Interviewer: The target is a type II secretion system protein GspE N-terminal domain-containing protein.

Target sequence: MTEPMRLGDPIPVHLRQKPRLQLGELLIEKGLITPTQLGEALTERREHGGLLGEALVRLGFVFEDELARTLAEQAGVPFVNLDANSVDRYAAGTLPRSLGESLPALPVRFAREGGLVVAVADPTDETLLPQLQTAISCPIVLMVAAASSIRNIWRSFPAVA

Starting minibinder: MSRRERRTIARIIELYNDGFANPNDQRVKRRFLRYMDRLEPDTPRLRDLKRKVIAKVDGLFEDARRRR

This is the structural model for those sequences.
């Protein structure tokens, strides 16, 4: 490890802790869903595809902010409420808007020792980091935000070429 | 679950997410409340979701007010 860690900085991707509980178990423990609702979401996922969290939101059992906080806890990665005024526009510009809206993901600031701090909706999605690294060649440090918050910030930016 | 119910759930979630992202925007709050007032839930899932969303929105706007 060559990058220094500062108080309050997000944990680099290669230092993320492994989750100790499954997402469904965490949501039940937090009182956000019931075991019956989890069962329904698992059925929904099997029938319509996608991730368990996406199924829970689609069924109306959990909201995106509750899901994001739980995913952050599961991954050992900080959760943030994004504020467009706190986003470094030069950092955000490192990721094409179309990719940032689709993942979703938003680079929010540069890290002290180089690299980018990137807000994502699901840090446990195995397809996420490869997609980000295709567009971003420097190291990536993750934080978690609600998917709609990420997309809303992209929409708040002026159109860019 | 019917396609209509899925679309209604998706609309409720969209309006909630706009409120979460814009907790101080009175236009977003008014649009959300107007939709909820007119919504007549016809399934147990929609009735439960409407109840939860209203309770949650009260919390969202109250938290934003305290942060000012």
């Amino acid at each position: 490890m060559t990058e220094p860690m500062r108080l309050g900085d997000p944990i680099p991707v290669h230092l993320r802790q492994k989750p100790r509980l499954q997402l469904g178990e965490l949501l039940i423990e937090k009182g956000l869903i019931t075991p019956t609702q989890l069962g329904e979401a698992l059925t929904e996922r099997r029938e319509h595809g996608g991730l368990l969290g996406e199924a829970l939101v689609r069924l109306g059992f959990v909201f995106e902010d509750e899901l994001a906080r739980t995913l952050a806890e599961q991954a050992g990665v900080p959760f943030v409420n994004l504020d467009a005024n706190s986003v470094d526009r030069y950092a955000a510009g490192t990721l094409p808007r179309s990719l940032g809206e689709s993942l979703p993901a938003l680079p929010v600031r540069f890290a002290r020792e180089g690299g980018l701090v990137v807000a994502v909706a699901d840090p446990t999605d195995e397809t996420l980091l490869p997609q980000l690294q295709t567009a971003i060649s420097c190291p990536i440090v993750l934080m978690v935000a609600a998917a709609s918050s990420i997309r809303n910030i992209w929409r708040s930016f002026p159109a860019v070429a | 679950m019917s396609r209509r119910e899925r679309r209604t759930i998706a609309r409720i979630i969209e309006l909630y997410n706009d409120g979460f992202a814009n907790p101080n925007d009175q236009r977003v709050k008014r649009r959300f409340l107007r939709y909820m007032d007119r919504l007549e839930p016809d399934t147990p899932r929609l009735r439960d979701l409407k109840r939860k969303v209203i309770a949650k929105v009260d919390g969202l706007f109250e938290d934003a007010r305290r942060r000012r």

All structures and binding outcomes discussed here are computed predictions rather than measurements. What does the binder swap K56H do?

Designer: Predicted binding is reduced. In the parent, the best design so far, K56 on helix 3 lies against target F63 and E66 and forms salt bridges with target D65 and E66. Histidine keeps the packing but loses the bridges, probably because it is shorter and mostly uncharged. Binder Y16 and L49 also lose some packing.

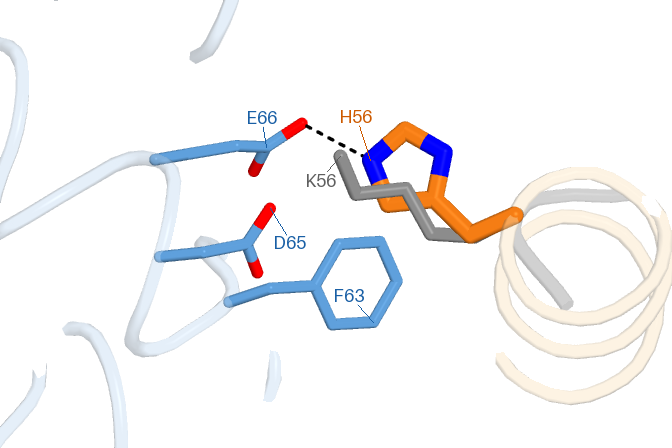
K56H beside target F63, D65 and E66, with the old side chain gray, the new one orange and target residues blue. These views use one predicted model apiece and draw its polar contacts as dashes; the text follows the consensus of the predictions, so the two can differ.

Interviewer: What about F20V, on helix 1?

Designer: That mutant comes out behind in the prediction. Valine still touches target D65, as phenylalanine does, but binder K56 loses its salt bridge to D65, and binder K52 its hydrogen bond to the target backbone. The larger ring may help seat the whole binder.

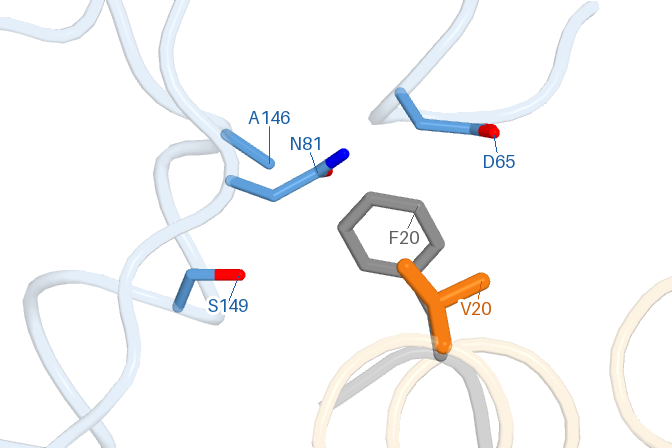
F20V with target D65, N81, A146 and S149.

Interviewer: How does K52L fare, on helix 3?

Designer: The predicted effect is strongly negative. Lysine donates a hydrogen bond to the backbone of target F61, which a leucine side chain cannot do. That may be the cause, though the mutant has no reliable placement on the target to inspect.

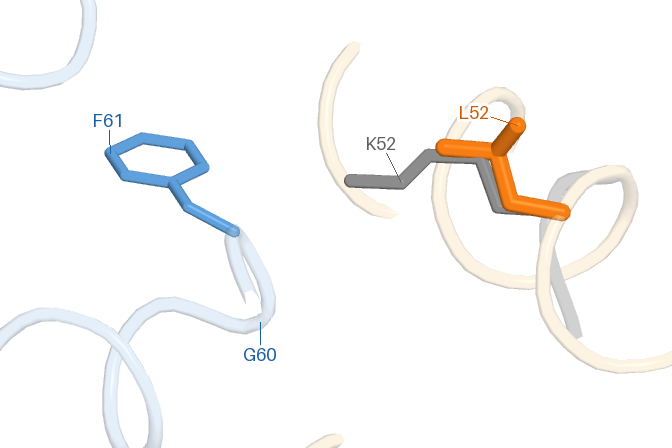
K52L overlaid on the parent's pose, with target G60 and F61.

Interviewer: And N17S, on helix 1?

Designer: Predicted affinity is much lower. Asparagine hydrogen-bonds to target E64 and rests against both E64 and target S148. With serine, the binding geometry becomes uncertain. It is still polar, but may be too short to span that gap.

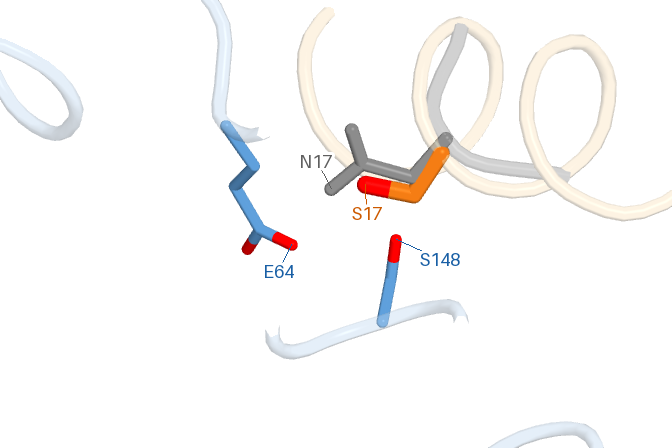
N17S overlaid on the parent's pose, with target E64 and S148.

Interviewer: What happens with K52R?

Designer: Predicted binding is improved, and this mutant becomes the parent. The hydrogen bond moves from the backbone of target F61 to that of G60, and arginine also lies against target F63. Its long side chain ends in a flat group of hydrogen-bond donors, which seems to suit a loop offering both exposed backbone and an aromatic ring.

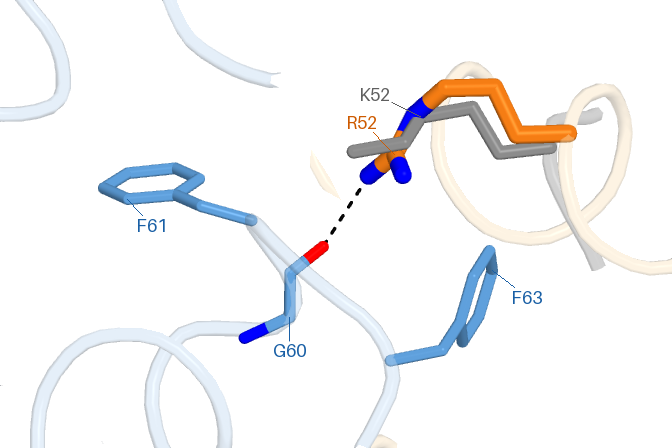
K52R with target G60, F61 and F63.

Interviewer: On that parent, what does R45F do?

Designer: It is computed to be very unfavorable. R45, on helix 3, makes a salt bridge with target E40 and leans on target F61, whereas phenylalanine finds no lasting partner. Binder N17 also loses touch with target S148, and binder L49 with target G60, so the disturbance appears to spread.

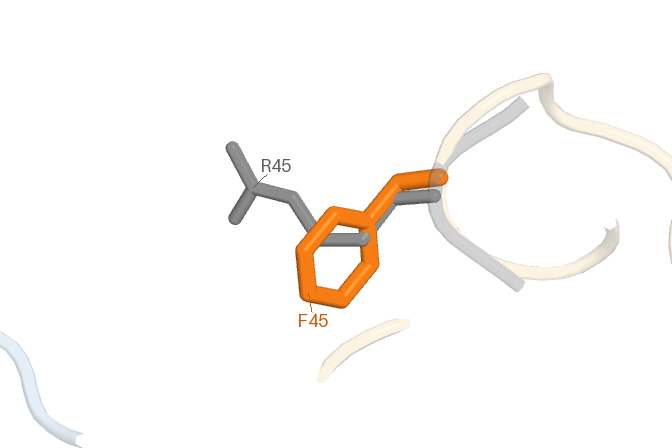
R45F with the parent overlaid on the new pose and no target residue near enough to draw.

Interviewer: And K56S?

Designer: This one falls far behind in the prediction, with no dependable bound arrangement. Serine has neither the charge to pair with target D65 and E66 nor, presumably, the length to cover target F63. Histidine keeps that packing, which may explain its milder penalty on the earlier parent.

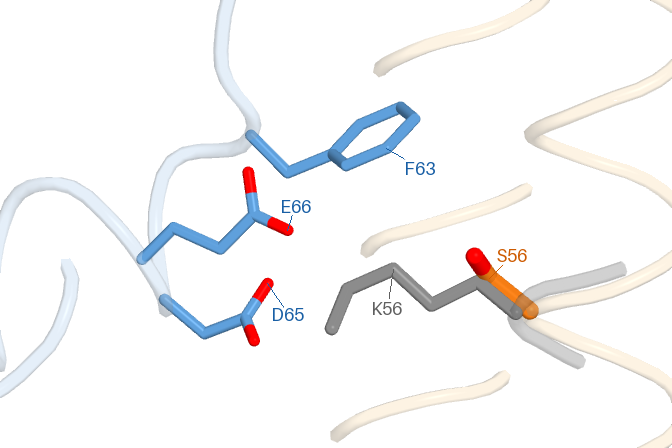
K56S overlaid on the parent's pose, with target F63, D65 and E66.

Interviewer: How does R45K compare with the parent?

Designer: Predicted binding is essentially unchanged, so arginine stays. Lysine is also long and positive, and it reproduces the salt bridge to target E40 and the contact with target F61.

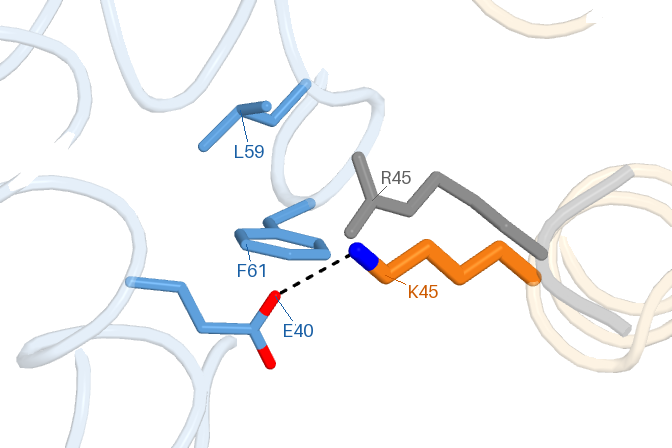
R45K with target E40, L59 and F61.

Interviewer: What about R52F?

Designer: Predicted affinity is far lower, and the mutant cannot be placed with confidence. A ring could in principle meet target F63, but it cannot replace arginine's hydrogen bond to the backbone of target G60. Together with K52L, this suggests that the position needs a long donor or a positive charge, and that hydrophobic bulk is no substitute.

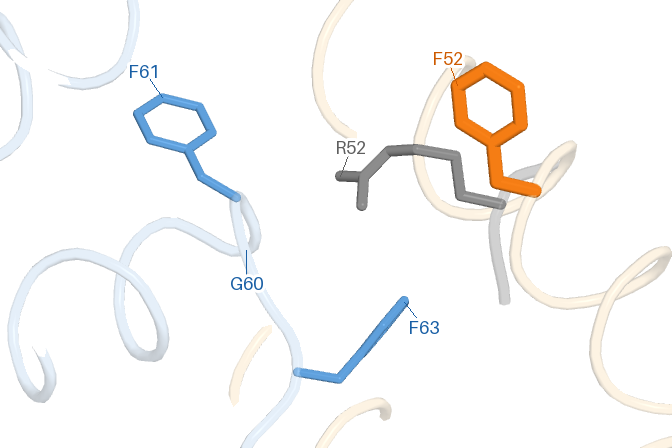
R52F overlaid on the parent's pose, with target G60, F61 and F63.

Interviewer: Back on helix 1, what does I9E do?

Designer: The swap is computed to be strongly unfavorable. Isoleucine makes a hydrophobic contact with target L59, while the glutamate mutant has no well-defined docking. Putting a carboxylate against a leucine probably strips it of water without giving it a polar partner.

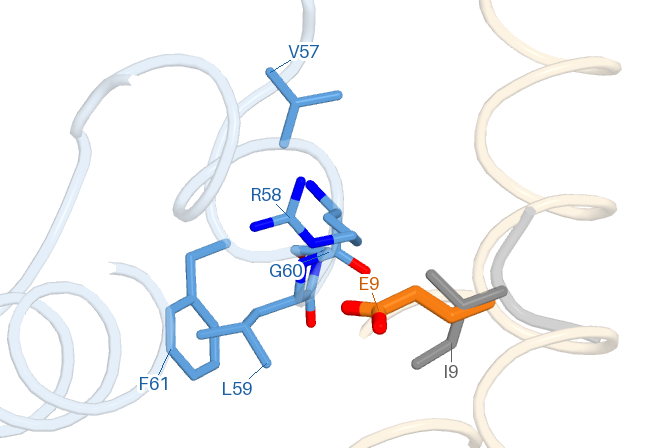
I9E overlaid on the parent's pose, with target V57, R58, L59, G60 and F61.

Interviewer: And I9W?

Designer: Predicted binding is sharply reduced. Tryptophan leaves target L59 to lie against G60 and hydrogen-bond to its backbone, and the binder shifts. Binder I13 slides from target V57 to G60 and F63, binder N17 trades target S148 for a hydrogen bond to the E64 backbone, and binder R6 loses its salt bridge to target E44. The ring seems too large for the original fit, and the new contacts do not compensate.

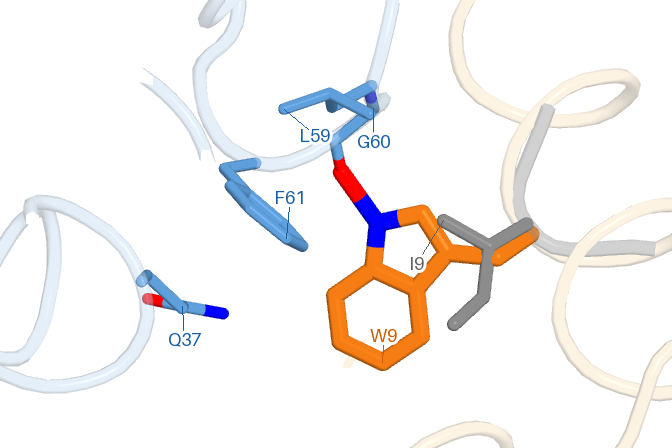
I9W with the parent overlaid on the new pose, showing target Q37, L59, G60 and F61.

Interviewer: Further along that helix, how does A21L fare?

Designer: It comes out well behind in the prediction. Alanine only grazes target S149 and N152, and leucine holds no consistent contact. Binder Y16 and F20 come away from target D65, while binder N17 gains a backbone hydrogen bond to target N152 and binder D18 a salt bridge to target R155. The extra bulk may tilt helix 1 away from D65.

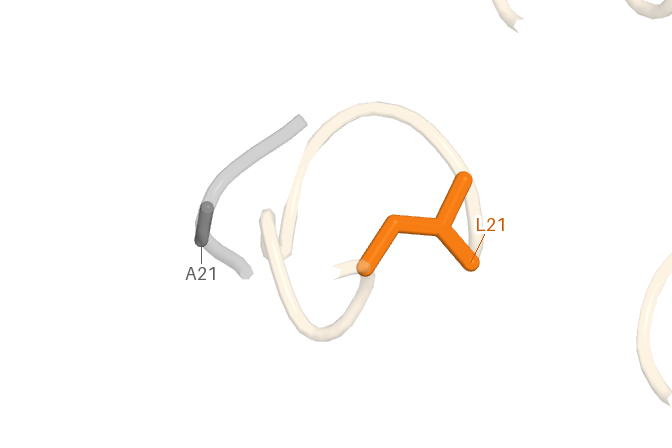
A21L with the parent overlaid on the new pose and no target residue close enough to show.

Interviewer: What is the result for R45Y?

Designer: The predicted effect is negative, and large. Tyrosine stays against target F61 and hydrogen-bonds to the backbone of target L59, but the salt bridge to target E40 is gone. Given R45F, either losing the charge or adding a rigid ring could be responsible.

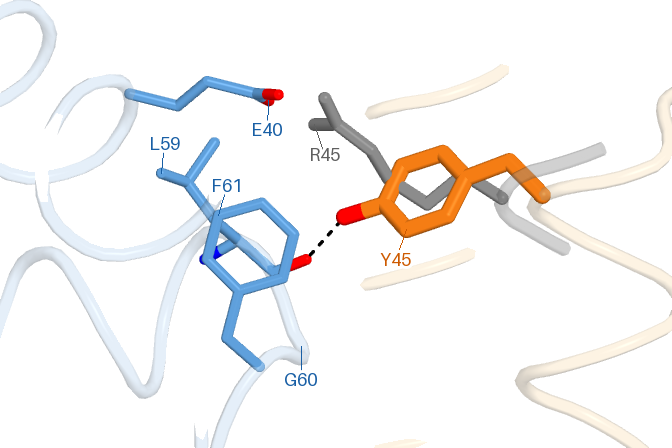
R45Y with target E40, L59, G60 and F61.

Interviewer: And R6K, near the start of helix 1?

Designer: Predicted affinity is lower. Arginine pairs with target E44 despite the like charge of target R58 nearby, whereas lysine makes no persistent contact. Since the charge is the same, arginine's reach and forked tip probably make the difference.

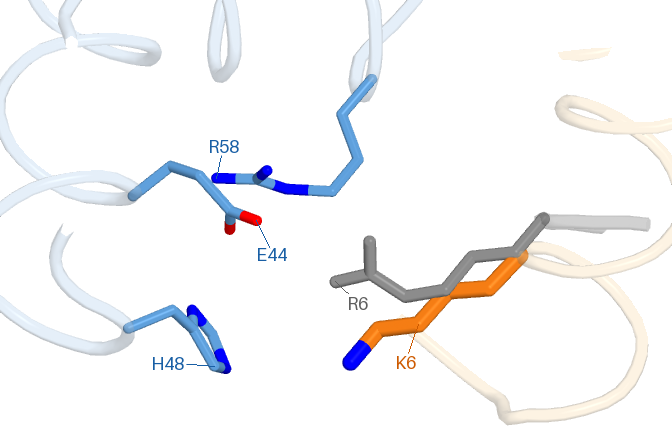
R6K with target E44, H48 and R58.

Interviewer: What does D18E do?

Designer: It comes out about level in the prediction and is not kept. Aspartate, on helix 1, just brushes target N152, and glutamate settles on nothing. This position seems to lie at the rim, where the acid's length matters little.

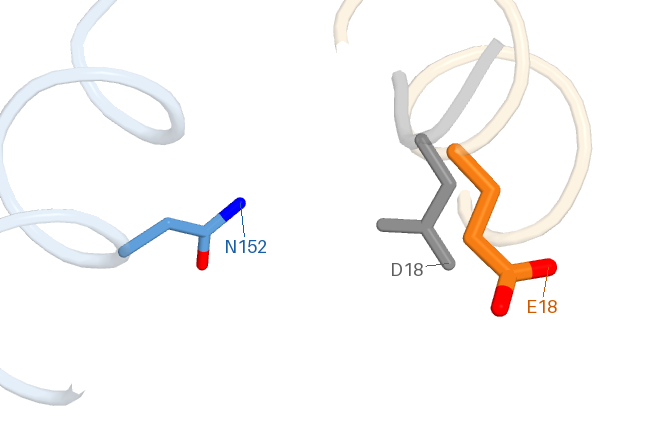
D18E with target N152.

Interviewer: How about L60F, on the binder's helix 3?

Designer: It is computed to be favorable and joins K52R in the parent. Leucine has no regular contact with the target, and phenylalanine only skims target D65. So faint a contact does not really explain the gain.

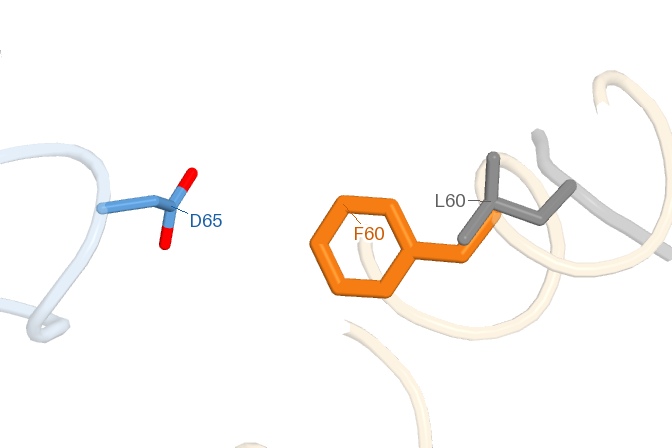
L60F with the previous parent overlaid on the new pose, showing target D65.

Interviewer: What happens with R45Q?

Designer: Predicted binding is about the same, and the parent keeps arginine. Glutamine holds on to neither target E40 nor F61, so those contacts appear dispensable. That points to the rings, more than the missing charge, as the likely trouble in R45F and R45Y.

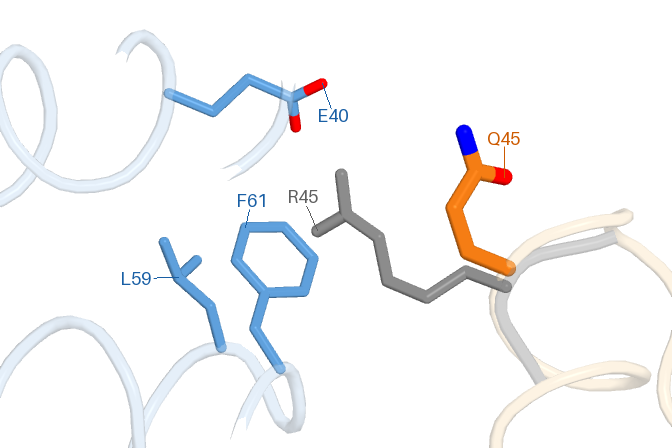
R45Q with target E40, L59 and F61.

Interviewer: And V53A, on helix 3?

Designer: This mutant comes out ahead in the prediction and becomes the parent. Alanine sits against target F63 just as valine does, while binder I13 loses a contact with target R58. The contacts alone give no clear reason. Alanine favors helices more than branched valine does, and it may also give F63 more room.

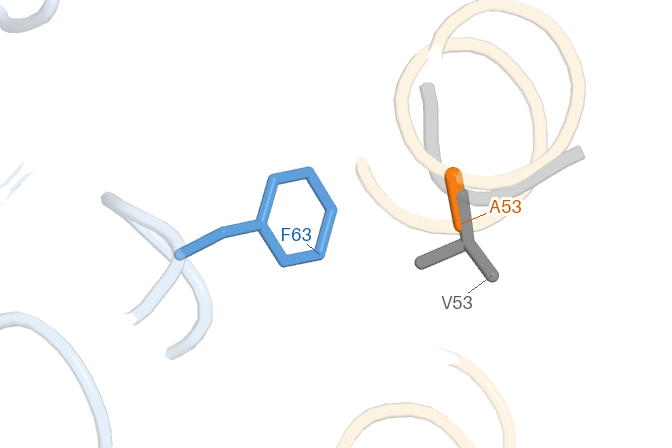
V53A with target F63.

Interviewer: What does R45N do?

Designer: The predicted effect is roughly neutral, so arginine remains. Asparagine gives up the salt bridge to target E40 and scarcely reaches target F61. As with glutamine, an uncharged polar side chain seems sufficient here.

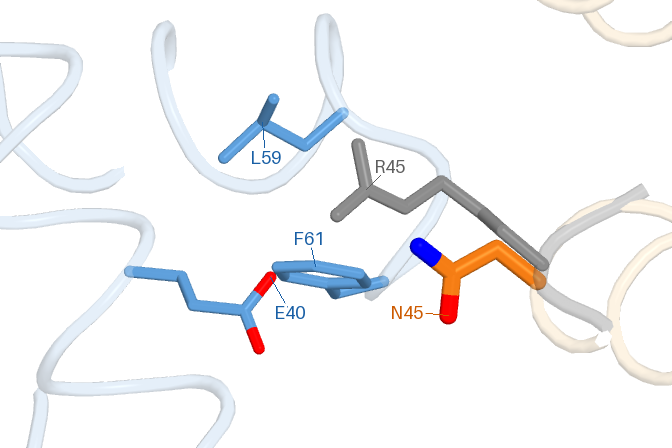
R45N with target E40, L59 and F61.

Interviewer: Which design ranks best overall?

Designer: The one carrying K52R, V53A and L60F, whose predicted binding is much improved over the start.

Its sequence is: MSRRERRTIARIIELYNDGFANPNDQRVKRRFLRYMDRLEPDTPRLRDLKRRAIAKVDGFFEDARRRR

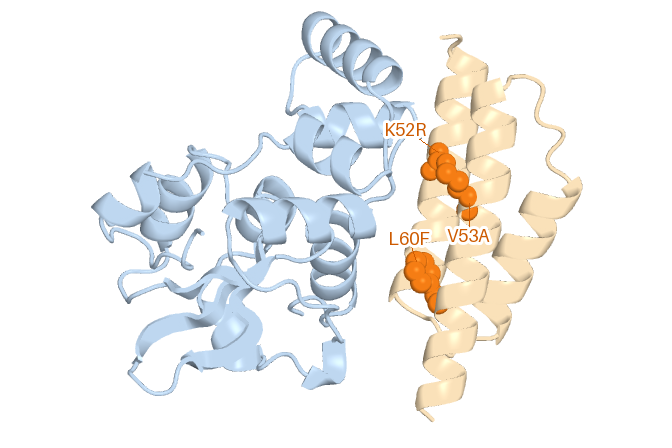
The whole final complex, with the target pale blue, the binder pale orange and side chains that differ from the start as orange spheres.

Interviewer: What does this target want from a binder?

Designer: The predictions favor two helices that cover the target's largely hydrophobic stretch from V57 to F63 and meet the neighboring acids. On binder helix 3, L49, a small A53, R52 and K56 gather around target F63. Position 52 does best with arginine, which also reaches the loop backbone, and position 56 with lysine, which pairs with target D65 and E66. Phenylalanine is preferred to leucine at binder position 60, for unclear reasons.

On binder helix 1, they favor arginine at 6 for target E44, a medium-sized hydrophobic residue at 9 for target L59, asparagine at 17 by target S148, a ring at 20 against target D65, and a small residue at 21. Binder I13 meets target V57, and binder Y16 meets target F63 and D65, though no mutant tests either.

The predictions disfavor hydrophobic replacements at binder position 52, shorter side chains at 6, 17, 20 and 56, an acid or a large ring at 9, and added bulk at 21. Position 45 accepts positive or neutral polar residues, but phenylalanine and tyrosine are best avoided there.